User: The target is a YkgJ family cysteine cluster protein from Desulfonema ishimotonii.

Target sequence: MEIPWESPGEWQGVNTALAGQVQRFGAELETGSRRAREIQALLATLFPLMDELCAGTCPACAAPCCEVAVIWYNYADLLFLHLNGLRGPEAQPMTDSDAMCRYSGARGCTLPRMVRPWICTWYVCPPQMAMVREKGRAFRENFDRVVGEIKSKRKEMADIFVRVTSGSGSDI

Starting minibinder: MKKLSLLQVLILLQNLYEEFQDEFFKEFSSFSPEEREEIEKELYKDFYEIEQYIKRKYGGEEQ

A model of the two together, with the target as the first chain:
């Protein structure tokens, strides 16, 4: 199956379209931008754990985690980047659902954690989940809570964007 | 509300797909790695077919 925006023209097109909408509706999107900044702050609290998990599992991994999931930037991922003024990669991670992610390098992912698609943060492979479990139930519950907060704010961010850009009625 | 643009419809469709993924993966220990991979690919296949249908329907109408 093709991945959305896998071609360079489509990738440029969607990013240009989202950037244009964010600029056009700037002040009206402030609540959405606030949600995007809150997501960024929550993500930053997870990255030390993700670094620890990867250091303990990825060097010896026989099968990269990126082969288990269909990995791509969706609109919420791109909107998160645009609303935070973050620079995303130059191409979609995969050209089709069976391809390997192009950002999988010899030492792991070549993208900064803050700009990866959301699935790359919330998907925790079985060896890494075992490490999380060893930290205790209270730690796991807090991890699940932060992940749930990010999911909720991503939905709010996207819903706000749709409402604001559709509420004009005459602009599109 | 006026008719949503193709962009807005696709955003809402992708949000729905992400919600289905979240619901499926809510309990990591419930599925084997092989089961998760299989279901993930089936979910993406269904999403792909729906997205193609929407693009044909709304894309042709906007011509």
């Amino acid at each position: 199956m093709e991945i959305p925006w896998e071609s360079p023209g489509e990738w440029q097109g969607v990013n240009t379209a989202l950037a244009g909408q964010v600029q056009r509706f700037g002040a009206e999107l402030e609540t959405g931008s606030r949600r995007a900044r809150e997501i960024q702050a929550l993500l930053a609290t997870l990255f030390p754990l993700m670094d620890e998990l990867c250091a303990g599992t990825c060097p010896a991994c026989a099968a990269p985690c990126c082969e288990v999931a269909v990995i791509w930037y969706n609109y919420a991922d791109l909107l998160f980047l645009h609303l935070n003024g973050l620079r995303g990669p130059e191409a979609q991670p995969m050209t089709d659902s069976d391809a390997m992610c192009r950002y999988s390098g010899a030492r792991g992912c070549t993208l900064p954690r803050m700009v990866r698609p959301w699935i790359c943060t919330w998907y925790v492979c079985p060896p890494q989940m075992a490490m999380v479990r060893e930290k205790g139930r209270a730690f796991r519950e807090n991890f699940d809570r932060v992940v749930g907060e990010i999911k909720s704010k991503r939905k709010e961010m996207a819903d706000i964007f749709v409402r604001v850009t559709s509420g004009s009625g005459s602009d599109i | 509300m006026k008719k949503l643009s193709l962009l807005q419809v696709l955003i809402l469709l992708q949000n729905l797909y992400e919600e289905f993924q979240d619901e499926f993966f809510k309990e990591f220990s419930s599925f084997s790695p092989e089961e998760r991979e299989e279901i993930e690919k089936e979910l993406y296949k269904d999403f792909y077919e729906i997205e193609q249908y929407i693009k044909r329907k709304y894309g042709g109408e906007e011509q």

Reply: All the structures and binding effects discussed here are computed predictions, not laboratory measurements.

User: What does Asn15Val do in the binder's first helix?

Reply: The modelled interaction gets weaker. Asn15 only grazes the target's Ala76, Ala158 and Asp159. Valine rests against target Lys155, but the pose shifts: binder Gln14 and Tyr17 leave target Trp72, and binder Glu18 loses its salt bridge to Arg154. Those losses probably outweigh the new contact. The starting design remains the template, the best design so far, on which each candidate is built.

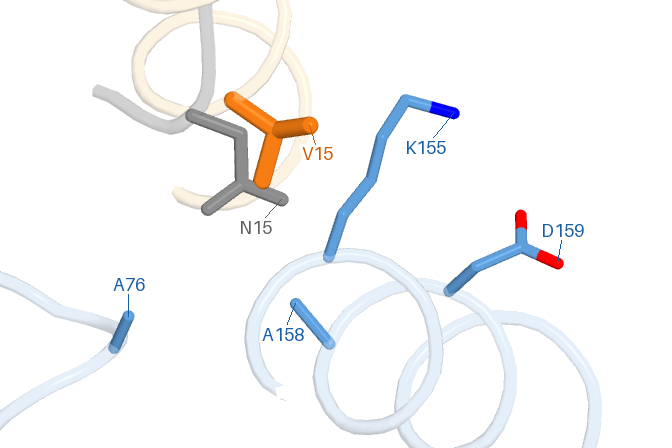
Asn15Val near target Ala76, Lys155, Ala158 and Asp159, with the old side chain gray, the new one orange and target residues blue. Throughout, dashed lines are the polar contacts of just the one model drawn; only those that persist from model to model count as bonds in the text.

User: What about Met1Asn/Leu4Asn/Gln8Leu?

Reply: That gives a large predicted loss, and the binder cannot be placed reliably. Met1 and Leu4, in its opening loop, have little contact with the target, whereas Gln8 in the first helix hydrogen-bonds to target Thr165. Leucine's side chain cannot form such bonds, which may matter, though the changes are not separated.

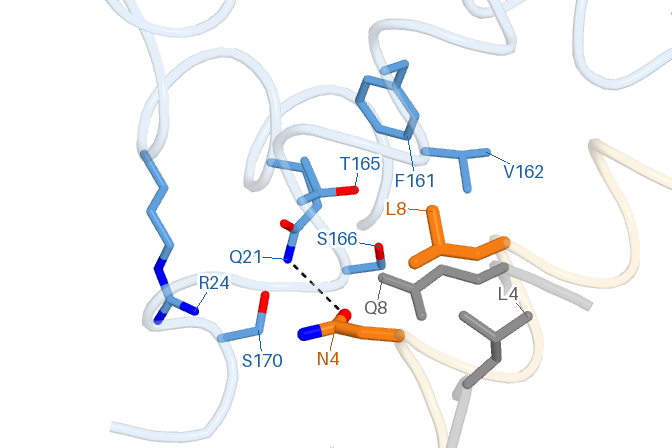
Gln8Leu and Leu4Asn, with target residues including Phe161, Val162, Thr165 and Ser166.

User: How does Glu18Asp/Gln21Leu/Phe25Leu fare?

Reply: The calculation strongly disfavors it, leaving the pose uncertain. Along the template's first helix, Glu18 hydrogen-bonds to target Asn74 and pairs with Arg154, Gln21 brushes Ile119, and Phe25 lies against Trp122. Aspartate keeps the charge but may be too short to reach Glu18's partners, though the other changes could also contribute.

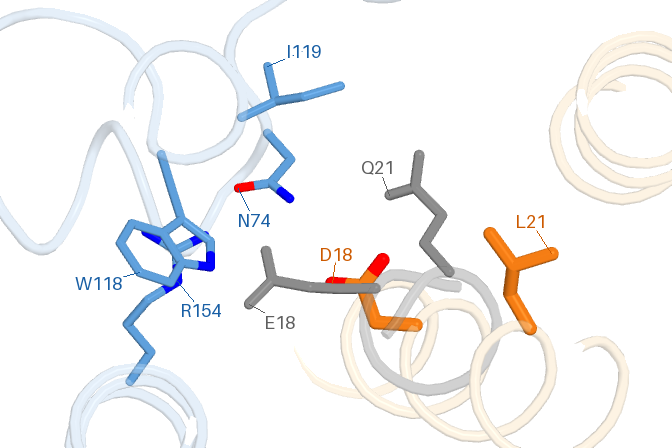
Glu18Asp and Gln21Leu beside target Asn74, Trp118, Ile119 and Arg154.

User: And Glu19Asp alone?

Reply: It is predicted to bind far more weakly, with no dependable placement. Glu19 makes only marginal contact with target Lys155, so the contacts do not explain a loss this large. Aspartate is less suited to helices than glutamate, which might play a part.

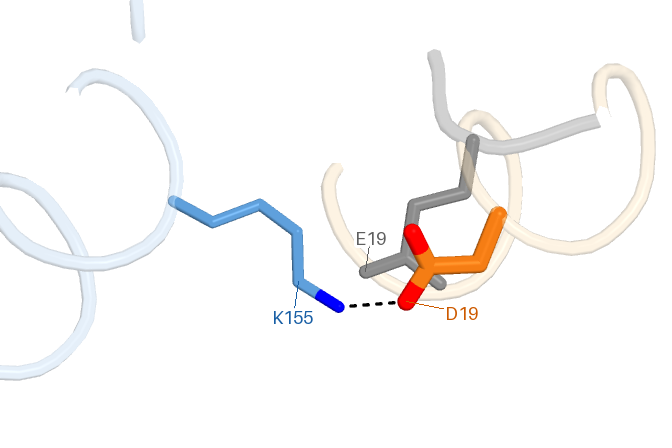
Glu19Asp beside target Lys155.

User: What happens with Lys2Tyr/Leu7Ile/Glu51Arg?

Reply: The modelled interaction gets much weaker, and no convincing complex emerges. Binder Lys2 has no lasting target contact, and Glu51 in the second helix just skims target Pro4. Leu7, in the first helix, leans on target Tyr75. Isoleucine branches closer to the backbone and might fit poorly there, but no single change can be blamed.

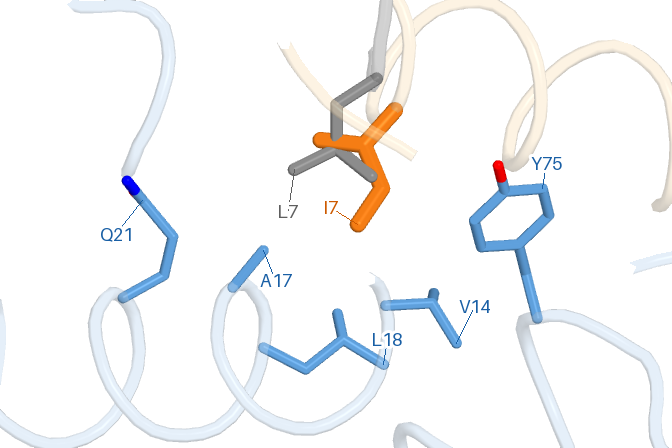
Leu7Ile among target Val14, Ala17, Leu18, Gln21 and Tyr75.

User: What is the result of Gln14Leu/Asn15Phe/Phe28Tyr?

Reply: A large predicted loss, with the binding arrangement unresolved. Binder Gln14 nestles among target Trp5, Trp72, Asn74 and Tyr75 and hydrogen-bonds to the Tyr75 backbone. Leucine would give up that bond, while phenylalanine adds rigid bulk next door at 15. Either could hurt; Phe28 has no regular target contact to lose.

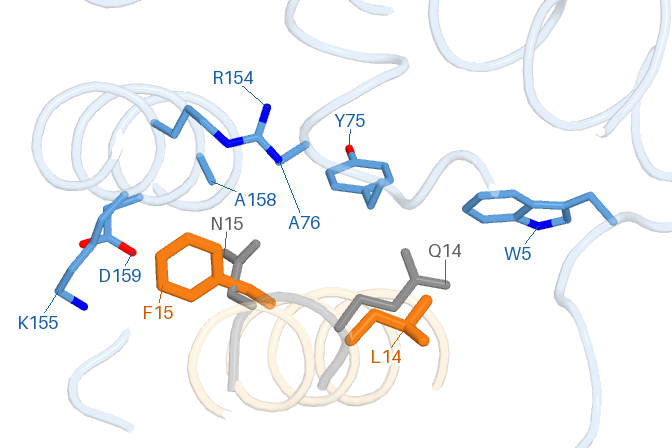
Gln14Leu and Asn15Phe, with target residues including Trp5, Tyr75, Arg154 and Lys155.

User: How about Asn15Ala?

Reply: This candidate is predicted to bind more weakly. Asparagine's faint contacts with target Ala76, Ala158 and Asp159 disappear, and alanine makes no lasting ones of its own. Together with valine, it suggests that shortening this side chain is unhelpful.

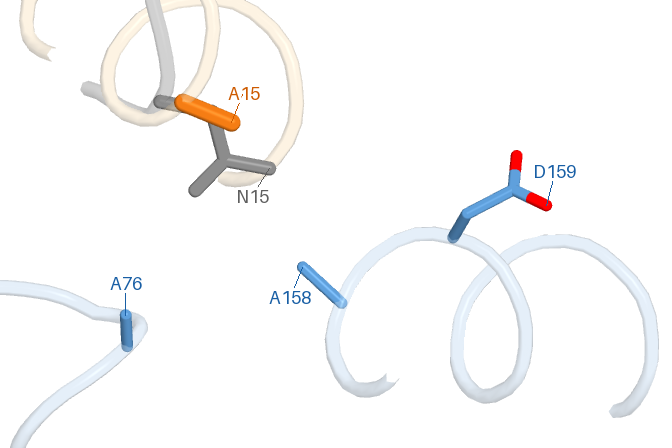
Asn15Ala facing target Ala76, Ala158 and Asp159.

User: What does Pro33Lys do?

Reply: It brings a predicted gain. Near the start of the binder's second helix, proline hardly reaches target Pro126. Lysine, long and tipped with a hydrogen-bond donor, bonds to the backbone of Ala63 in a target loop, which plausibly secures this end of the helix. Binder Glu18 also picks up contact with target Trp118. This candidate becomes the template.

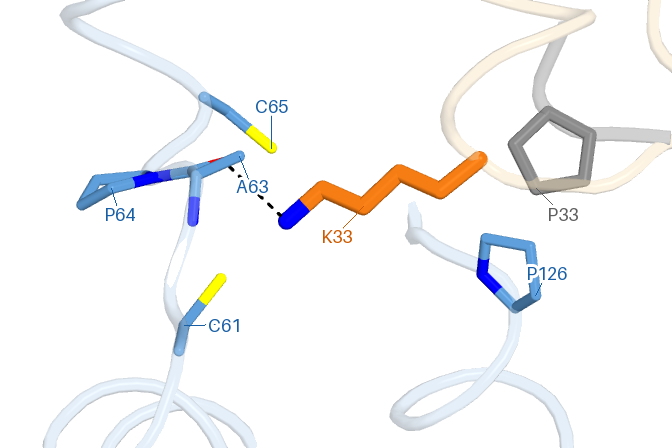
Pro33Lys near target Cys61, Ala63, Pro64, Cys65 and Pro126.

User: And Leu7Met/Glu37Arg/Tyr48Val?

Reply: Predicted binding is about unchanged. Met7 keeps leucine's contact with target Tyr75 and adds Ala17, Leu18 and Phe161. In the second helix, Arg37 goes beyond glutamate's contact with target Val68 to hydrogen-bond with the Val68 and Ser97 backbones. However, Val48 keeps only target Met1, where tyrosine also reached Glu2, and binder Glu23 loses a salt bridge to Lys151. Gains and losses may cancel, and the template stays.

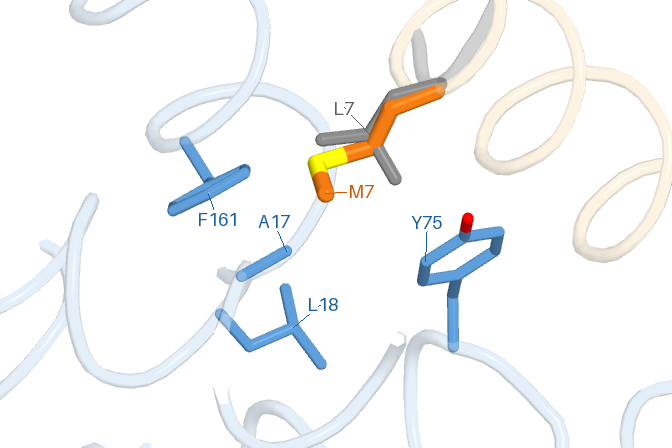
Leu7Met with target Ala17, Leu18, Tyr75 and Phe161.

User: What comes of Tyr44Phe?

Reply: The calculation disfavors it. From the second helix, Tyr44 touches target Met1, Ile3, Val70, Trp72 and Ser97 and hydrogen-bonds to the Glu2 backbone. Phenylalanine retains Ile3, Val70 and Trp72 but loses the rest, and binder Tyr17 comes away from Trp72. As only a hydroxyl is removed, that group seems to help seat the ring against the target's N-terminus.

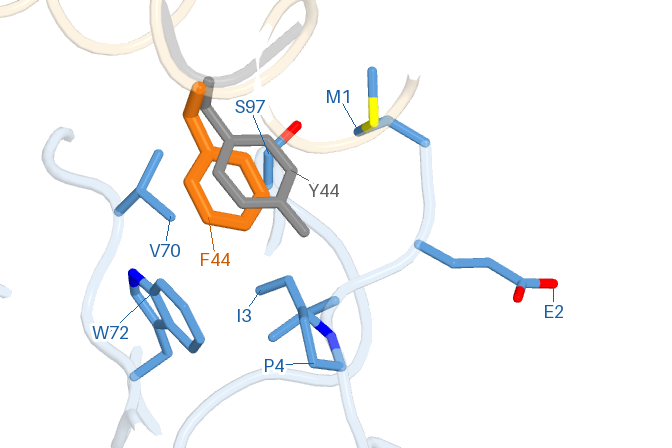
Tyr44Phe amid target Met1, Glu2, Ile3, Pro4, Val70, Trp72 and Ser97.

User: How does Leu7Met/Gln8Asn/Asn15Met compare with the template?

Reply: The modelled interaction gets stronger, and all three changes are carried forward. Met7 again spreads from target Tyr75 to Ala17, Leu18 and Phe161, a hydrophobic patch suited to a flexible nonpolar chain. Asn8 gives up glutamine's contact with Ser166 but still touches Val162 and hydrogen-bonds to Thr165. Met15 replaces asparagine's glancing contacts by lying along target Arg154, Lys155 and Ala158, perhaps supplying reach that valine and alanine lack. The credit belongs to the set, since none appears alone.

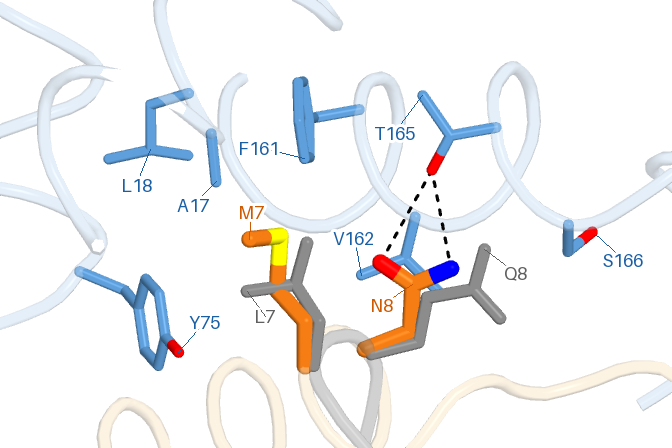
Gln8Asn and Leu7Met, with target residues including Leu18, Tyr75, Phe161, Val162 and Thr165.

User: What about Met7Trp/Glu18Lys/Lys33Tyr?

Reply: It is predicted to bind much more weakly, without a trustworthy pose. Tryptophan may crowd the patch Met7 occupies. Lys18 would put a positive charge beside target Arg154, where glutamate forms a salt bridge, and Tyr33 may not reproduce lysine's bond to the Ala63 backbone. Any of these could be responsible.

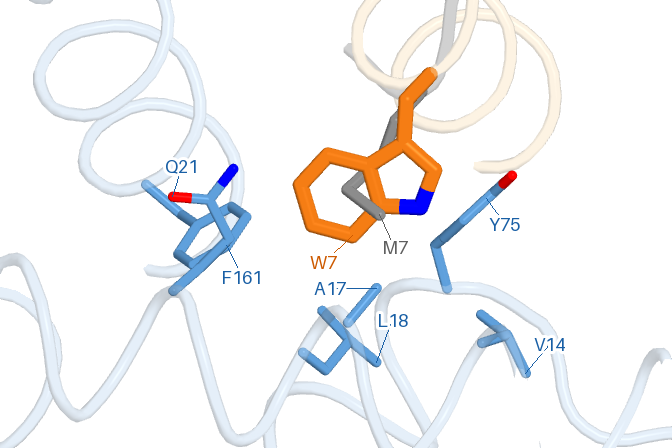
Met7Trp, with target residues including Ala17, Leu18, Tyr75 and Phe161.

User: And Tyr17Leu/Gln21Tyr/Tyr48Phe?

Reply: The predicted loss is large. In the template, binder Tyr17 rests on target Trp72 and Gln21 on Trp122; neither replacement holds a target contact. Phe48 keeps target Glu2 but lets go of Met1, and binder Met15 slips off Arg154. Losing cover on those tryptophans is a plausible cause, though the individual effects are unknown.

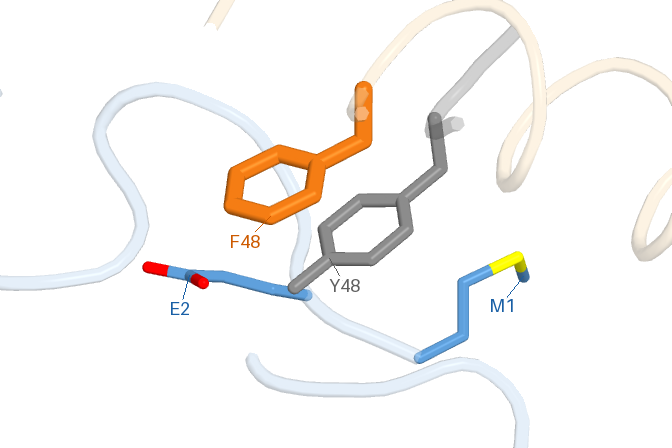
Tyr48Phe beside target Met1 and Glu2.

User: What does Lys45Glu do?

Reply: The calculation is essentially indifferent. Both side chains touch target Met1 from the second helix, probably through their carbon stems, so charge seems to matter little here. Binder Glu18 gains contact with target Trp118 without evident benefit, and the template keeps Lys45.

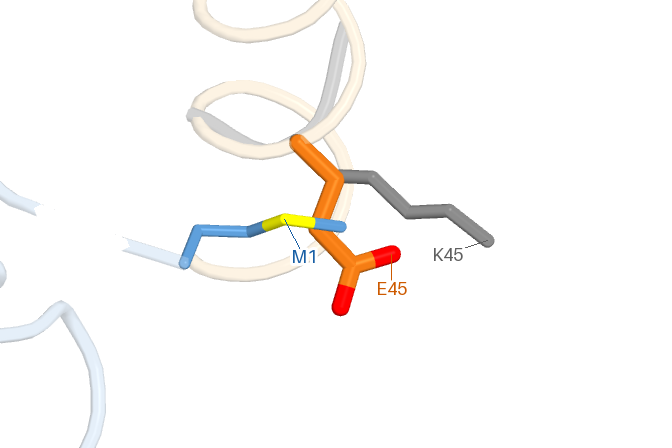
Lys45Glu beside target Met1.

User: How does Asp22Glu/Phe25Leu/Arg36Gln fare?

Reply: It is predicted to bind more tightly and becomes the template. Asp22 forms a salt bridge with target Lys151; the longer Glu22 instead lies against Lys151 and Trp122 and hydrogen-bonds to Trp118, while binder Glu23 takes up the salt bridge. Leu25 preserves phenylalanine's contact with Trp122. In the second helix, Gln36 still touches target Pro126 and adds a hydrogen bond to Tyr123. These polar links may together explain the gain, which comes despite binder Glu18 approaching the like-charged target Asp77.

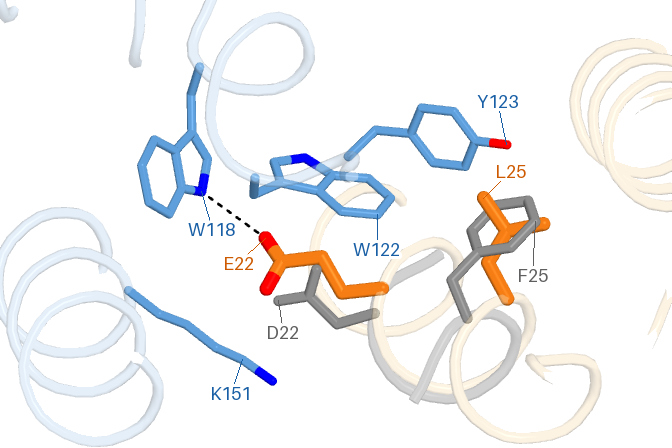
Asp22Glu and Phe25Leu with target Trp118, Trp122, Tyr123 and Lys151.

User: What happens with Met7Arg?

Reply: The modelled interaction gets far weaker, and the binder's position becomes uncertain. Met7 sits against target Ala17, Leu18 and Tyr75. Arginine would bring a charge into this largely nonpolar patch, probably at a cost in lost hydration. The template keeps methionine.

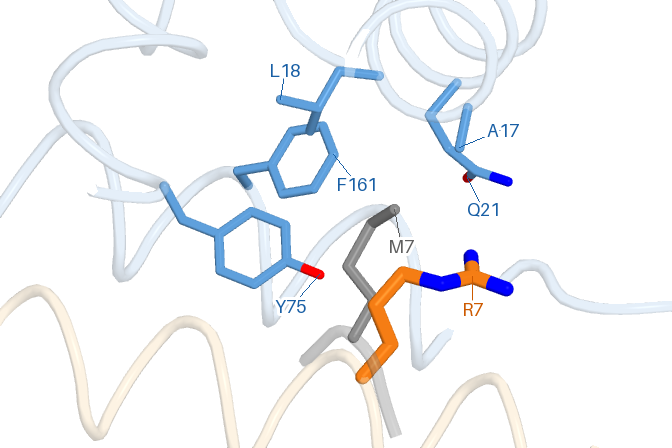
Met7Arg laid onto the template's pose, near target Ala17, Leu18, Gln21, Tyr75 and Phe161.

User: Which design is best overall, and what does this target want from a binder?

Reply: The best carries Leu7Met/Gln8Asn/Asn15Met/Asp22Glu/Phe25Leu/Pro33Lys/Arg36Gln. It is predicted to bind far more tightly than the starting design, with a confidently modelled interface.

Its sequence: MKKLSLMNVLILLQMLYEEFQEEFLKEFSSFSKEEQEEIEKELYKDFYEIEQYIKRKYGGEEQ

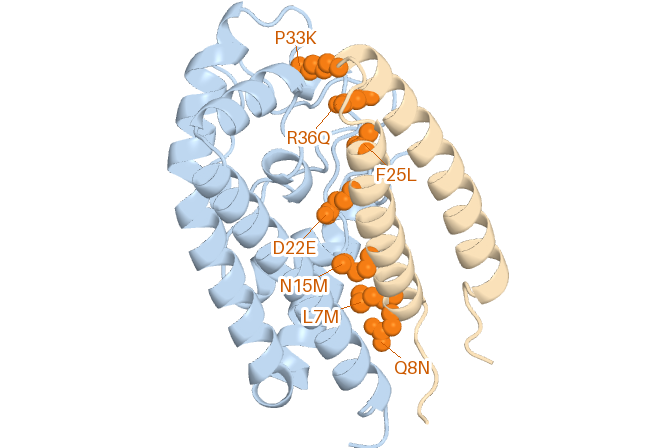
The final complex, with the target pale blue, the binder pale orange and side chains that differ from the start as orange spheres.

On the binder's first helix, the predictions favor nonpolar side chains at 7, 10, 11 and 12, covering the target surface around Tyr75 and Val162, and a long, flexible one such as methionine at 15. The favored design has amides at 8 and 14 for hydrogen bonds to target Thr165 and the Tyr75 backbone, Tyr17 against Trp72, and Gln21 and Leu25 against Trp122. Its glutamates at 18, 19 and 23 pair with target Arg154, Lys155 and Lys151, while Glu22 bonds to Trp118.

On the second helix, they favor lysine at 33 to reach the target's Ala63 backbone and tyrosine at 44 for both its ring and its hydroxyl. Binder Gln36 bonds to target Tyr123, Lys41 pairs with Asp98, and Phe47 adds cover on Trp72. Position 45 tolerates either charge.

The predictions argue against arginine at 7, valine or alanine at 15, aspartate at 19 and phenylalanine at 44. Removing the hydrogen-bonding groups at 8 or 14, shortening or reversing the charge of Glu18, and replacing Tyr17 also look risky, though that evidence comes only from combined changes.